A minibinder against the exopolyphosphatase of Knoellia subterranea

The starting design was a 63-residue minibinder, two helices followed by a strand, modelled against an exopolyphosphatase from Knoellia subterranea, or possibly one domain of it. All the structures and binding effects described here came from computational prediction, and none from a laboratory test.

Target sequence: MLPGPTRATTEFVRGTAAVEAARSVDVGCVRISERHLTADPPTAEQIAAATADINAAIDEAASIVDLSGIATVVGLAGSITTITAQALDLTAYEPDRIHLAKLSPEAHRESALALLHATTTERAALGYMHPGRVDVIGAGALVWHEVLGRVLESSPDAQVVTSEHDILDGIALSCAE

Starting design: MTAVERYHRDMARMQRRWRRARRRGDDARAERVFARMQQRMFTFHLRELSGGRDLLIIWFNRQ

Modelled complex:
């Protein structure tokens, strides 16, 4: 499956020495925000609806990419680095503390929930928060929370590592704004 | 040139090729280039983790 030219996607890429399975699913933080998470903060009903859509997309990815037996999950891109900053309780964006930070999936999920339930005013006040991410970080956090939950179900010993070095550096960040 | 700089240079080159293929409607080439980008990204991170195994990369593309 090819990703669309301007379309946000979530990529699942798995292997040992090289890529062995990969799947792009049509889930992005802007689309989830606009379709579901329209209240500030999002309501429980809105979160439940978004969660159902996200899990359908994860089911699609899991049909191709095995989520069991994973030792390490590497998270790439701005929402995940922002969630990492929250988990590390940073007061500013510090790439040298975020890059290759190793945290439990549970720490990531707890931090994602904090950002999901925060108002846009609360998000904007966080020292590490890019202004362009305030409106979409809740959706990005929910996607991340659900992905890690699904990984934990069949890979209970998995650890999470965050990377600053995504695949479409610079241009992807520009598009996310 | 450092490994990180080399990685970003390689990715930038492949991204330009991918965009060109997409603009021209050459889906087969776009797919091949995208797969090569995923492979390069995977091996870069595998090396950063000093030979980790059973790796799942989750990439929020254009997010």
């Amino acid at each position: 499956m090819l990703p669309g030219p301007t379309r946000a996607t979530t990529e699942f890429v798995r292997g040992t020495a090289a890529v062995e399975a990969a799947r792009s699913v049509d889930v992005g933080c802007v689309r989830i925000s606009e379709r579901h998470l329209t209240a500030d903060p999002p309501t429980a009903e809105q979160i439940a609806a978004a969660t159902a859509d996200i899990n359908a997309a994860i089911d699609e990815a899991a049909s191709i990419v095995d989520l069991s037996g994973i030792a390490t999950v590497v998270g790439l891109a701005g929402s995940i680095t922002t969630i990492t900053a929250q988990a590390l309780d940073l007061t500013a964006y510090e790439p040298d503390r975020i890059h290759l930070a190793k945290l439990s999936p549970e720490a990531h999920r707890e931090s994602a929930l904090a950002l999901l339930h925060a108002t846009t005013t609360e998000r904007a006040a966080l020292g590490y928060m890019h202004p362009g991410r305030v409106d979409v970080i809740g959706a990005g956090a929910l996607v991340w929370h659900e992905v890690l939950g699904r990984v934990l179900e069949s890979s209970p010993d998995a650890q999470v590592v965050t990377s600053e070095h995504d695949i479409l550096d610079g241009i992807a960040l520009s598009c996310a704004e | 040139m450092t490994a990180v700089e080399r990685y970003h240079r390689d990715m930038a080159r492949m991204q330009r090729r991918w965009r060109r293929a997409r603009r021209r409607g050459d889906d087969a080439r776009a797919e091949r280039v995208f797969a090569r980008m995923q492979q390069r990204m995977f091996t870069f991170h595998l090396r950063e983790l000093s030979g980790g195994r059973d790796l799942l990369i989750i990439w929020f593309n254009r997010q």

The binder's strand, residues 55 to 61, lay between two target strands, making backbone hydrogen bonds to Thr9, Glu11, Val13 and Gly15 on one side and Thr72, Val74 and Leu76 on the other. Its second helix covered the region around target Val13, Val19 and Leu76, while its first ran along the target loop from His165 to Leu168. This design was the initial baseline, the best design so far, on which each trial's mutations were made.

The first trial changed histidine 8 to glutamine, glutamine 15 to alanine and leucine 46 to alanine. These helical residues had touched target His165, Leu168 and Ala17, respectively. Set against the baseline, the variant was predicted to bind about equally well, and it was not kept. Gln8 hydrogen-bonded to target Asp169, while both alanines only grazed the target. Either the original contacts mattered little or the gains and losses cancelled.

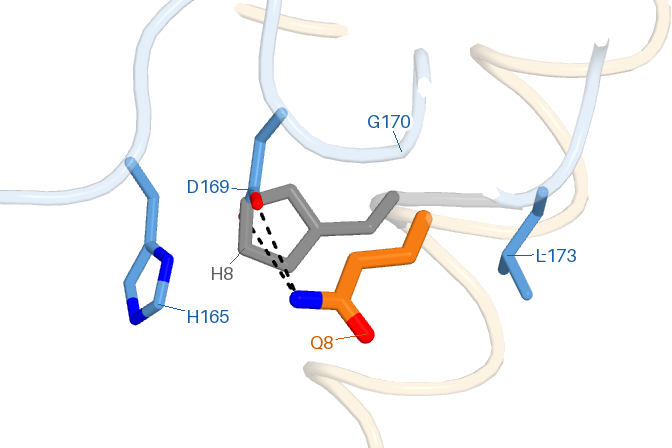
Histidine 8 to glutamine near target His165, Asp169, Gly170 and Leu173, with the old side chain gray, the new one orange and the target's residues blue. The close-ups each come from a single predicted structure, whose polar contacts are dashed; the discussion ignores those that don't recur across predictions.

The second trial changed phenylalanine 34 to isoleucine, methionine 37 to arginine and leucine 46 to isoleucine, all in the second helix. Phe34 had rested against target Pro3 and Glu11, Met37 had brushed Ile167, and Leu46 had met Ala17. Predicted binding was judged worse than the baseline's. Arg37 formed a salt bridge with target Glu11 and leaned on Ile167, but Ile34 made no consistent contact and Ile46 hardly any. Losing the aromatic ring may have cost packing, and β-branched isoleucines suit a helix less well than leucine, though no single mutation could be blamed.

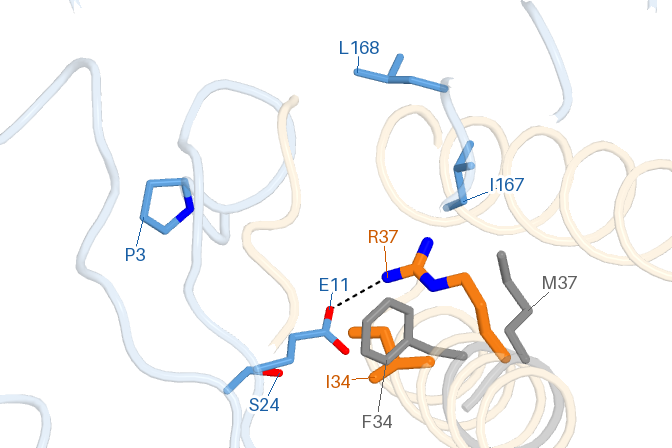
Phenylalanine 34 to isoleucine and methionine 37 to arginine, with target Pro3, Glu11, Ile167 and Leu168.

The third trial changed glutamine 38 to threonine. The glutamine, in the second helix, had hydrogen-bonded to target Glu11 and touched Val13. In prediction, this was a neutral change, and the baseline stood. Thr38 kept the Val13 contact, and binder Asn61 now hydrogen-bonded to Glu11, perhaps compensating for the lost bond.

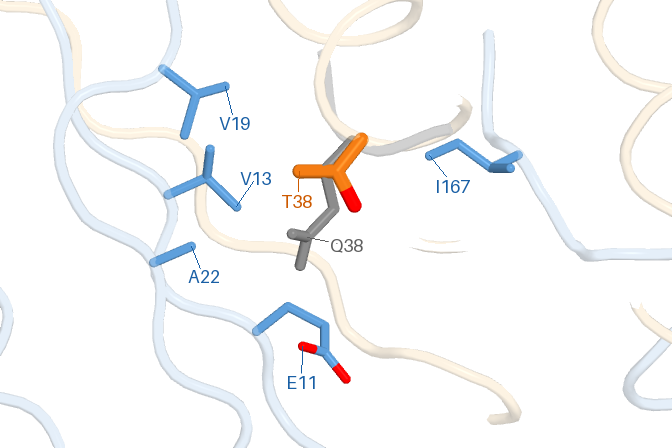
Glutamine 38 to threonine, with target Glu11, Val13 and Val19.

The fourth trial changed phenylalanine 42 to isoleucine, aspartate 54 to isoleucine and phenylalanine 60 to tryptophan. Phe42 had covered target Gly15, Thr16, Ala18 and Val19. Asp54, just before the strand, had formed a salt bridge with target Arg14, touched Ile70 and made a backbone bond to Ala71. Phe60 had occupied a pocket lined by target Thr10, Ser79, Ile80, Gly140, Val143 and Trp144. The variant was expected to bind more weakly than the baseline. The binder shifted, Ile42 reached only Val13, the salt bridge disappeared, and Trp60 lay outside the pocket, against Glu11 and Ile167. The indole may have been too large, but the other mutations could also have driven the movement.

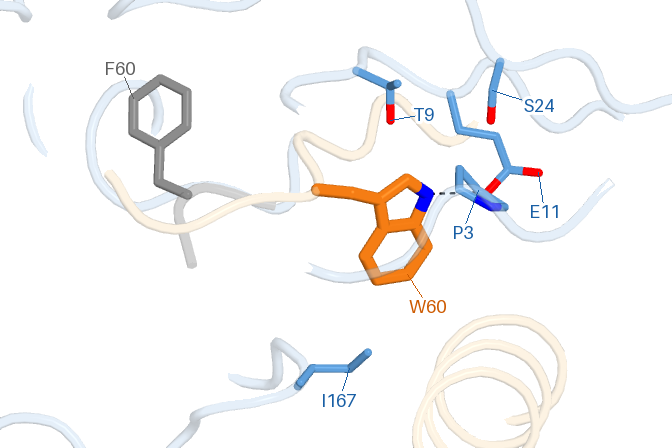
Phenylalanine 60 to tryptophan near target Thr9, Glu11 and Ile167, with the earlier binder superimposed on the new pose.

The fifth trial changed leucine 46 to methionine, leucine 56 to valine and glutamine 63 to glutamate. Leu46 had touched target Ala17, and Leu56 had lain against Phe12 and Ile70. The terminal Gln63 had hydrogen-bonded to target Thr10 and the backbone of Thr9, Val27 and Cys29. The computed comparison went against the variant. Met46 touched Thr16, and Val56 exchanged Phe12 for Arg14 while keeping its backbone bonds, but Glu63 had no lasting contact. A glutamate side chain cannot donate hydrogen bonds as an amide does, which plausibly contributed.

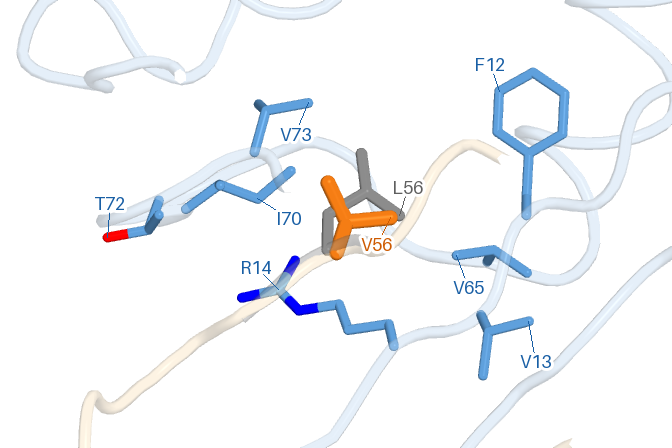
Leucine 56 to valine, with target Phe12, Arg14, Ile70 and Thr72.

The sixth trial changed isoleucine 58 to tyrosine in the middle of the strand, where the side chain had nestled against target Phe12, Trp144 and Val147. The predicted result was a setback. Tyr58 retained those neighbours and its backbone bonds, and also reached Thr10 and Ile80. The contacts alone did not explain the decline, though a bulky ring with a hydroxyl may have fitted this largely nonpolar site less comfortably.

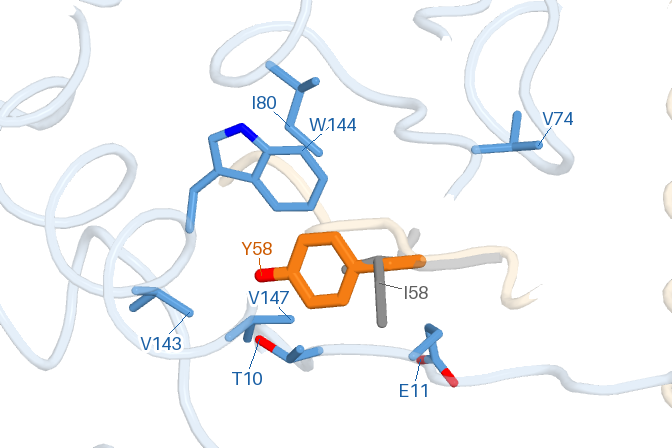
Isoleucine 58 to tyrosine, with target Thr10, Ile80, Trp144 and Val147.

The seventh trial changed methionine 41 to alanine, at a site in the second helix that had touched target Leu76. Variant and baseline were predicted to bind much the same, so the baseline remained. Ala41 met target Ile167 instead. The long side chain seemed dispensable, perhaps because binder His45, Ile57 and Trp59 also covered Leu76.

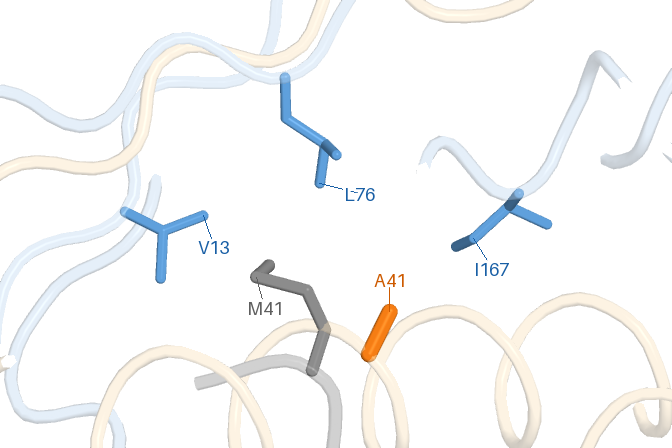
Methionine 41 to alanine, with target Val13, Leu76 and Ile167.

The eighth trial changed glutamine 15 to serine in the first helix, where the glutamine had leaned on target Leu168. Modelled binding was judged equivalent, and the mutation was not adopted. Ser15 only skimmed target Ile167 and Ile171. Together with the earlier alanine, this suggested that the position contributed little.

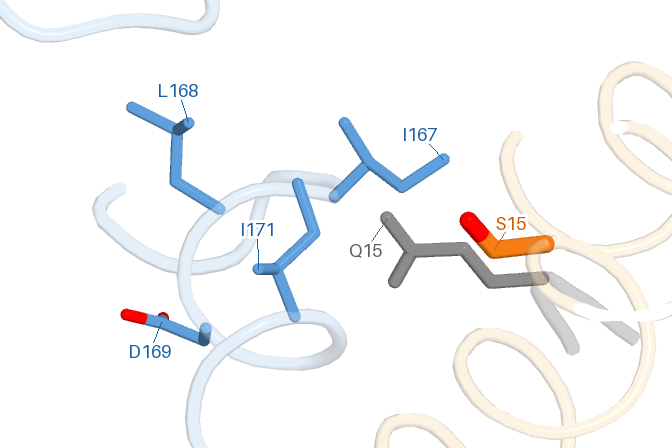
Glutamine 15 to serine, with target Ile167, Leu168 and Ile171.

The ninth trial changed leucine 55 to glutamate. At the start of the strand, the leucine had rested on target Thr72 and Val74 and made a backbone bond to Gly15. The prediction was a large setback. Glu55 lost that bond and made only glancing contact with Arg14, Gly15 and Thr72, while binder His45 also lost Val74. A carboxylate is costly to strip of water and probably could not take the leucine's place on this mostly nonpolar patch.

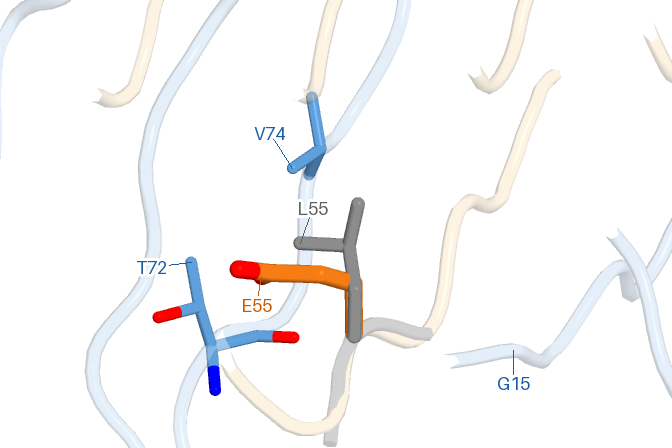
Leucine 55 to glutamate, with target Gly15, Thr72 and Val74.

The tenth trial changed leucine 46 to tryptophan, where the leucine had touched target Ala17. Relative to the baseline, the variant was expected to bind less tightly. Trp46 met both Thr16 and Ala17, but binder Phe42 lost Thr16 and His45 lost Val74. The large ring may have disturbed its neighbours for little return, consistent with alanine having been tolerated here in the first trial.

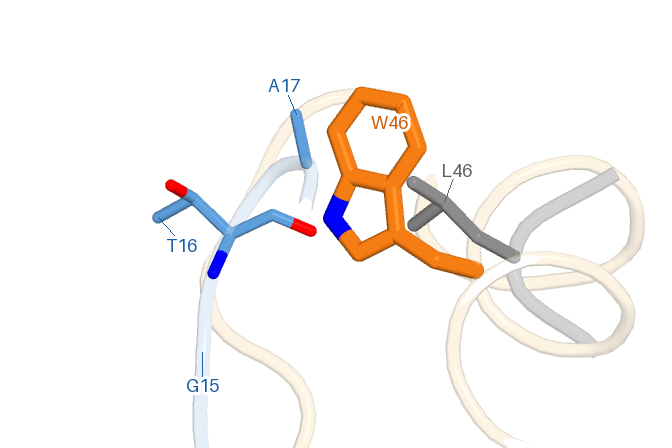
Leucine 46 to tryptophan, with target Gly15, Thr16 and Ala17.

The eleventh trial changed tyrosine 7 to histidine, isoleucine 57 to valine and glutamine 63 to leucine. Tyr7 had touched target His165 and hydrogen-bonded to its backbone, Ile57 had covered Val74 and Leu76, and Gln63 had held its hydrogen bonds around Thr9 and Cys29. The variant's predicted binding was judged poorer. Val57 preserved the isoleucine's contacts, whereas His7 scarcely reached His165 and Leu63 merely brushed Thr6 and Arg7. The lost polar contacts at the two ends of the binder were the likelier cause, though their shares could not be separated.

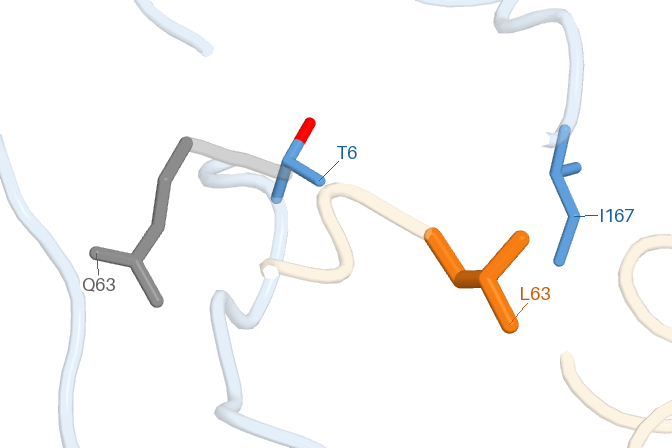
Glutamine 63 to leucine near target Thr6 and Ile167, with the earlier binder superimposed on the new pose.

The twelfth trial changed aspartate 54 to isoleucine, this time alone. The aspartate had paired with target Arg14 and contacted Ile70 and Ala71. The computed outcome was a setback. The binder shifted again, Ile54 made only a backbone bond to Gly15, and binder Arg53 came close to the like-charged Arg14. The carboxylate probably helped fix the position of the loop leading into the strand, and its loss alone could account for a shift like that in the fourth trial.

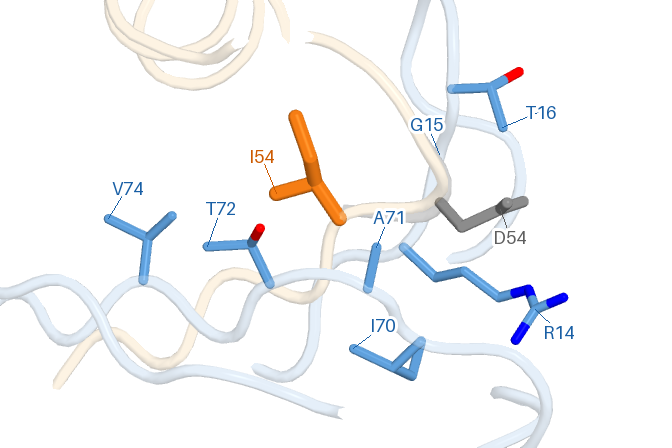
Aspartate 54 to isoleucine, with target Arg14, Gly15, Ile70 and Ala71.

The thirteenth trial changed leucine 56 to lysine. The leucine had touched target Phe12 and Ile70, with backbone bonds to Thr72 and Val74. The variant was predicted to bind far more weakly than the baseline. Lys56 lay against Arg14, Gly69 and Ile70, and the backbone bond to Val74 was gone. Repulsion from Arg14, added to the loss of a nonpolar side chain, likely loosened the strand pairing that valine had preserved.

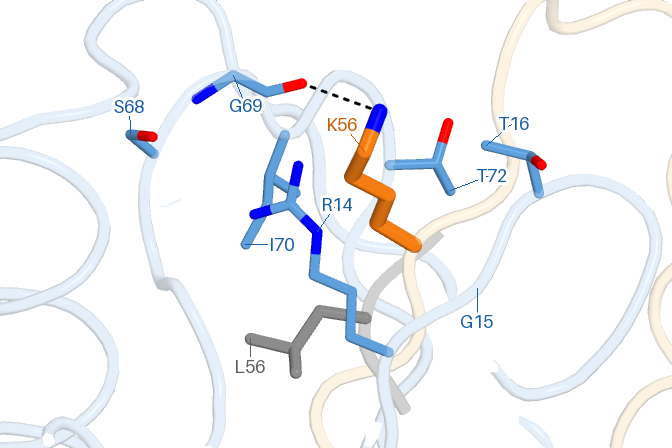
Leucine 56 to lysine, with target Arg14, Gly69, Ile70 and Thr72.

The fourteenth trial changed arginine 62 to glutamine in the tail, where the arginine had touched target Thr6 and Ala8. Predicted binding was judged comparable, leaving the baseline in place. Gln62 moved to target Cys29, and binder Gln63 gave up its bonds to Thr9 and Thr10. The tail evidently needed neither this positive charge nor every one of its hydrogen bonds.

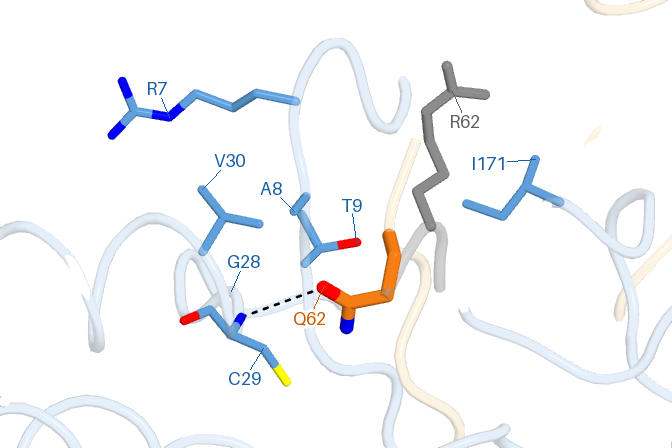
Arginine 62 to glutamine, with target Ala8, Thr9, Gly28 and Cys29.

The fifteenth trial changed tyrosine 7 to tryptophan. The tyrosine had lain against target His165 and hydrogen-bonded to its backbone. The modelled effect was neutral, and the tyrosine stayed. Trp7 kept the packing without the bond, while binder His45 gained a bond to the backbone of the same residue, possibly making up the difference.

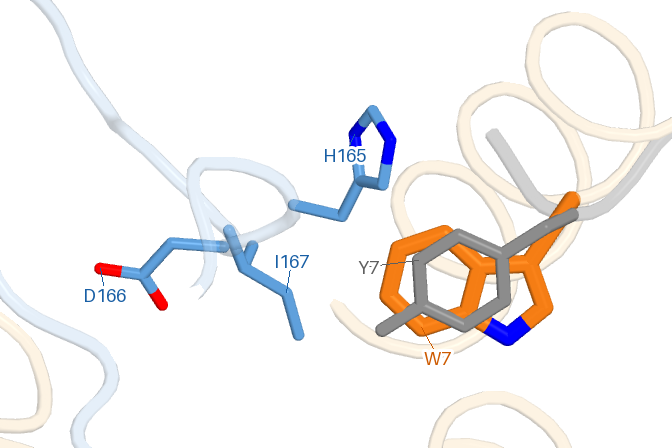
Tyrosine 7 to tryptophan, with target His165, Asp166 and Ile167.

The sixteenth trial changed phenylalanine 34 to histidine, phenylalanine 42 to methionine and aspartate 54 to alanine. The two rings had touched target Pro3 and Glu11 and the loop from Gly15 to Val19, respectively, and the aspartate had paired with Arg14. Compared with the baseline, much weaker binding was predicted. In a shifted pose, His34 bonded to the backbone of target Ile171, Met42 touched Val13 and Val19, and Ala54 made only a backbone bond to Gly15. Every replacement of Asp54 had now come with a shift, implicating the lost salt bridge, although replacing the phenylalanines may have deepened the decline.

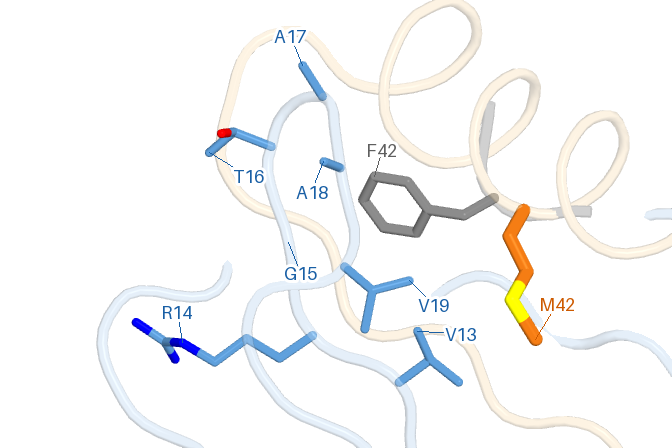
Phenylalanine 42 to methionine, with target Val13, Gly15, Ala18 and Val19.

The seventeenth trial changed methionine 37 to arginine on its own. The methionine had been in marginal contact with target Ile167. Predicted binding was judged better, and the variant became the baseline. Arg37 settled against Ile167, without the salt bridge seen in the second trial. Binder Phe34 also gained Ile167, Met41 gained Asp166 and Phe42 gained Val13. The benefit may therefore have come from a reseating of the second helix more than from the charge. It also suggested that the isoleucines had been the liability in the second trial.

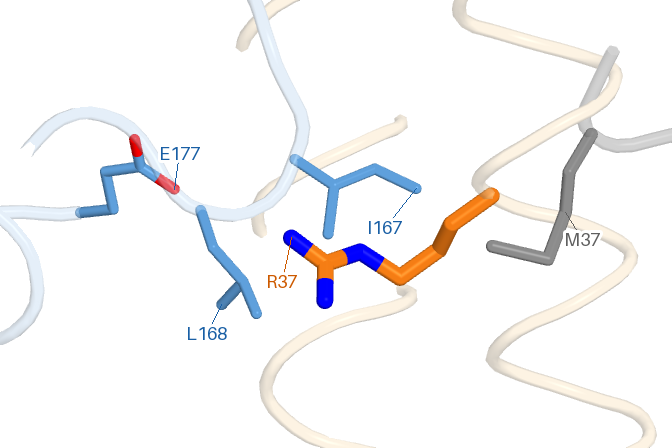
Methionine 37 to arginine, with target Ile167, Leu168 and Glu177.

The eighteenth trial changed phenylalanine 34 to tyrosine, arginine 37 to methionine and phenylalanine 42 to tyrosine. In the new baseline, Phe34 and Arg37 had both touched target Ile167, and Phe42 had touched Val13. The prediction was an improvement, and all three mutations were carried forward. Tyr34 and Met37 both held Ile167, while Tyr42 spanned Val13 and Val19. Tyrosine preserves aromatic packing and adds a polar tip that can face water, but neither hydroxyl showed a hydrogen bond to the target. The contacts only partly explained the gain, and no one mutation could be credited.

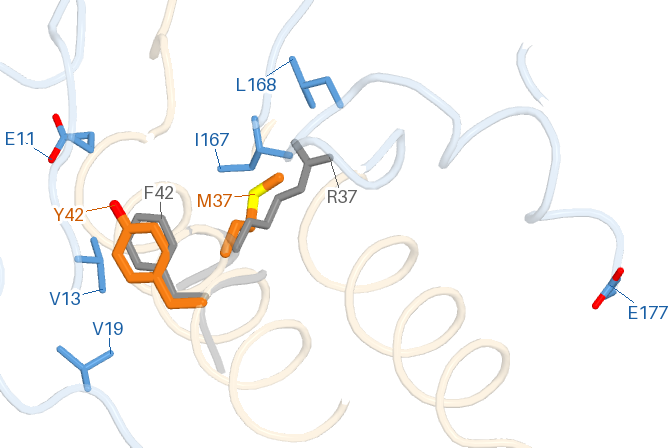
Phenylalanine 42 to tyrosine and arginine 37 to methionine, with target Val13, Val19, Ile167 and Leu168.

That variant was the best design overall, with a confidently modelled interface and predicted binding far better than the start's. Since position 37 had returned to methionine, it differed from the start only by Tyr34 and Tyr42.

Final design: MTAVERYHRDMARMQRRWRRARRRGDDARAERVYARMQQRMYTFHLRELSGGRDLLIIWFNRQ

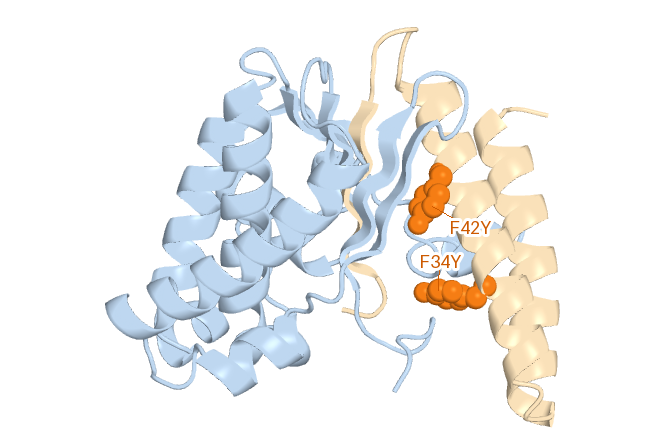
The whole final complex, with the target pale blue, the binder pale orange and the side chains that differ from the start as orange spheres.

For this target, the predictions favored a binder strand hydrogen-bonded along both edges and carrying nonpolar side chains: Leu55 on target Val74, Leu56 on Ile70, and Ile58 against Phe12, Trp144 and Val147. They favored an aspartate at binder position 54, paired with target Arg14. Phe60 in the pocket beside target Ile80 and Val143, and Gln63 with its hydrogen bonds, also appeared worth keeping, though neither was changed alone. On the second helix, the preferred combination was tyrosines at 34 and 42, over target Ile167 and the Val13 and Val19 patch, with methionine or arginine able to cover Ile167 from position 37.

Binder positions 15, 38, 41 and 62 accepted smaller residues, and position 7 accepted another large aromatic ring. The predictions argued against a negative charge at 55, a positive charge at 56, the loss of the carboxylate at 54, and bulky rings at 46 or 58, even where those rings touched more of the target.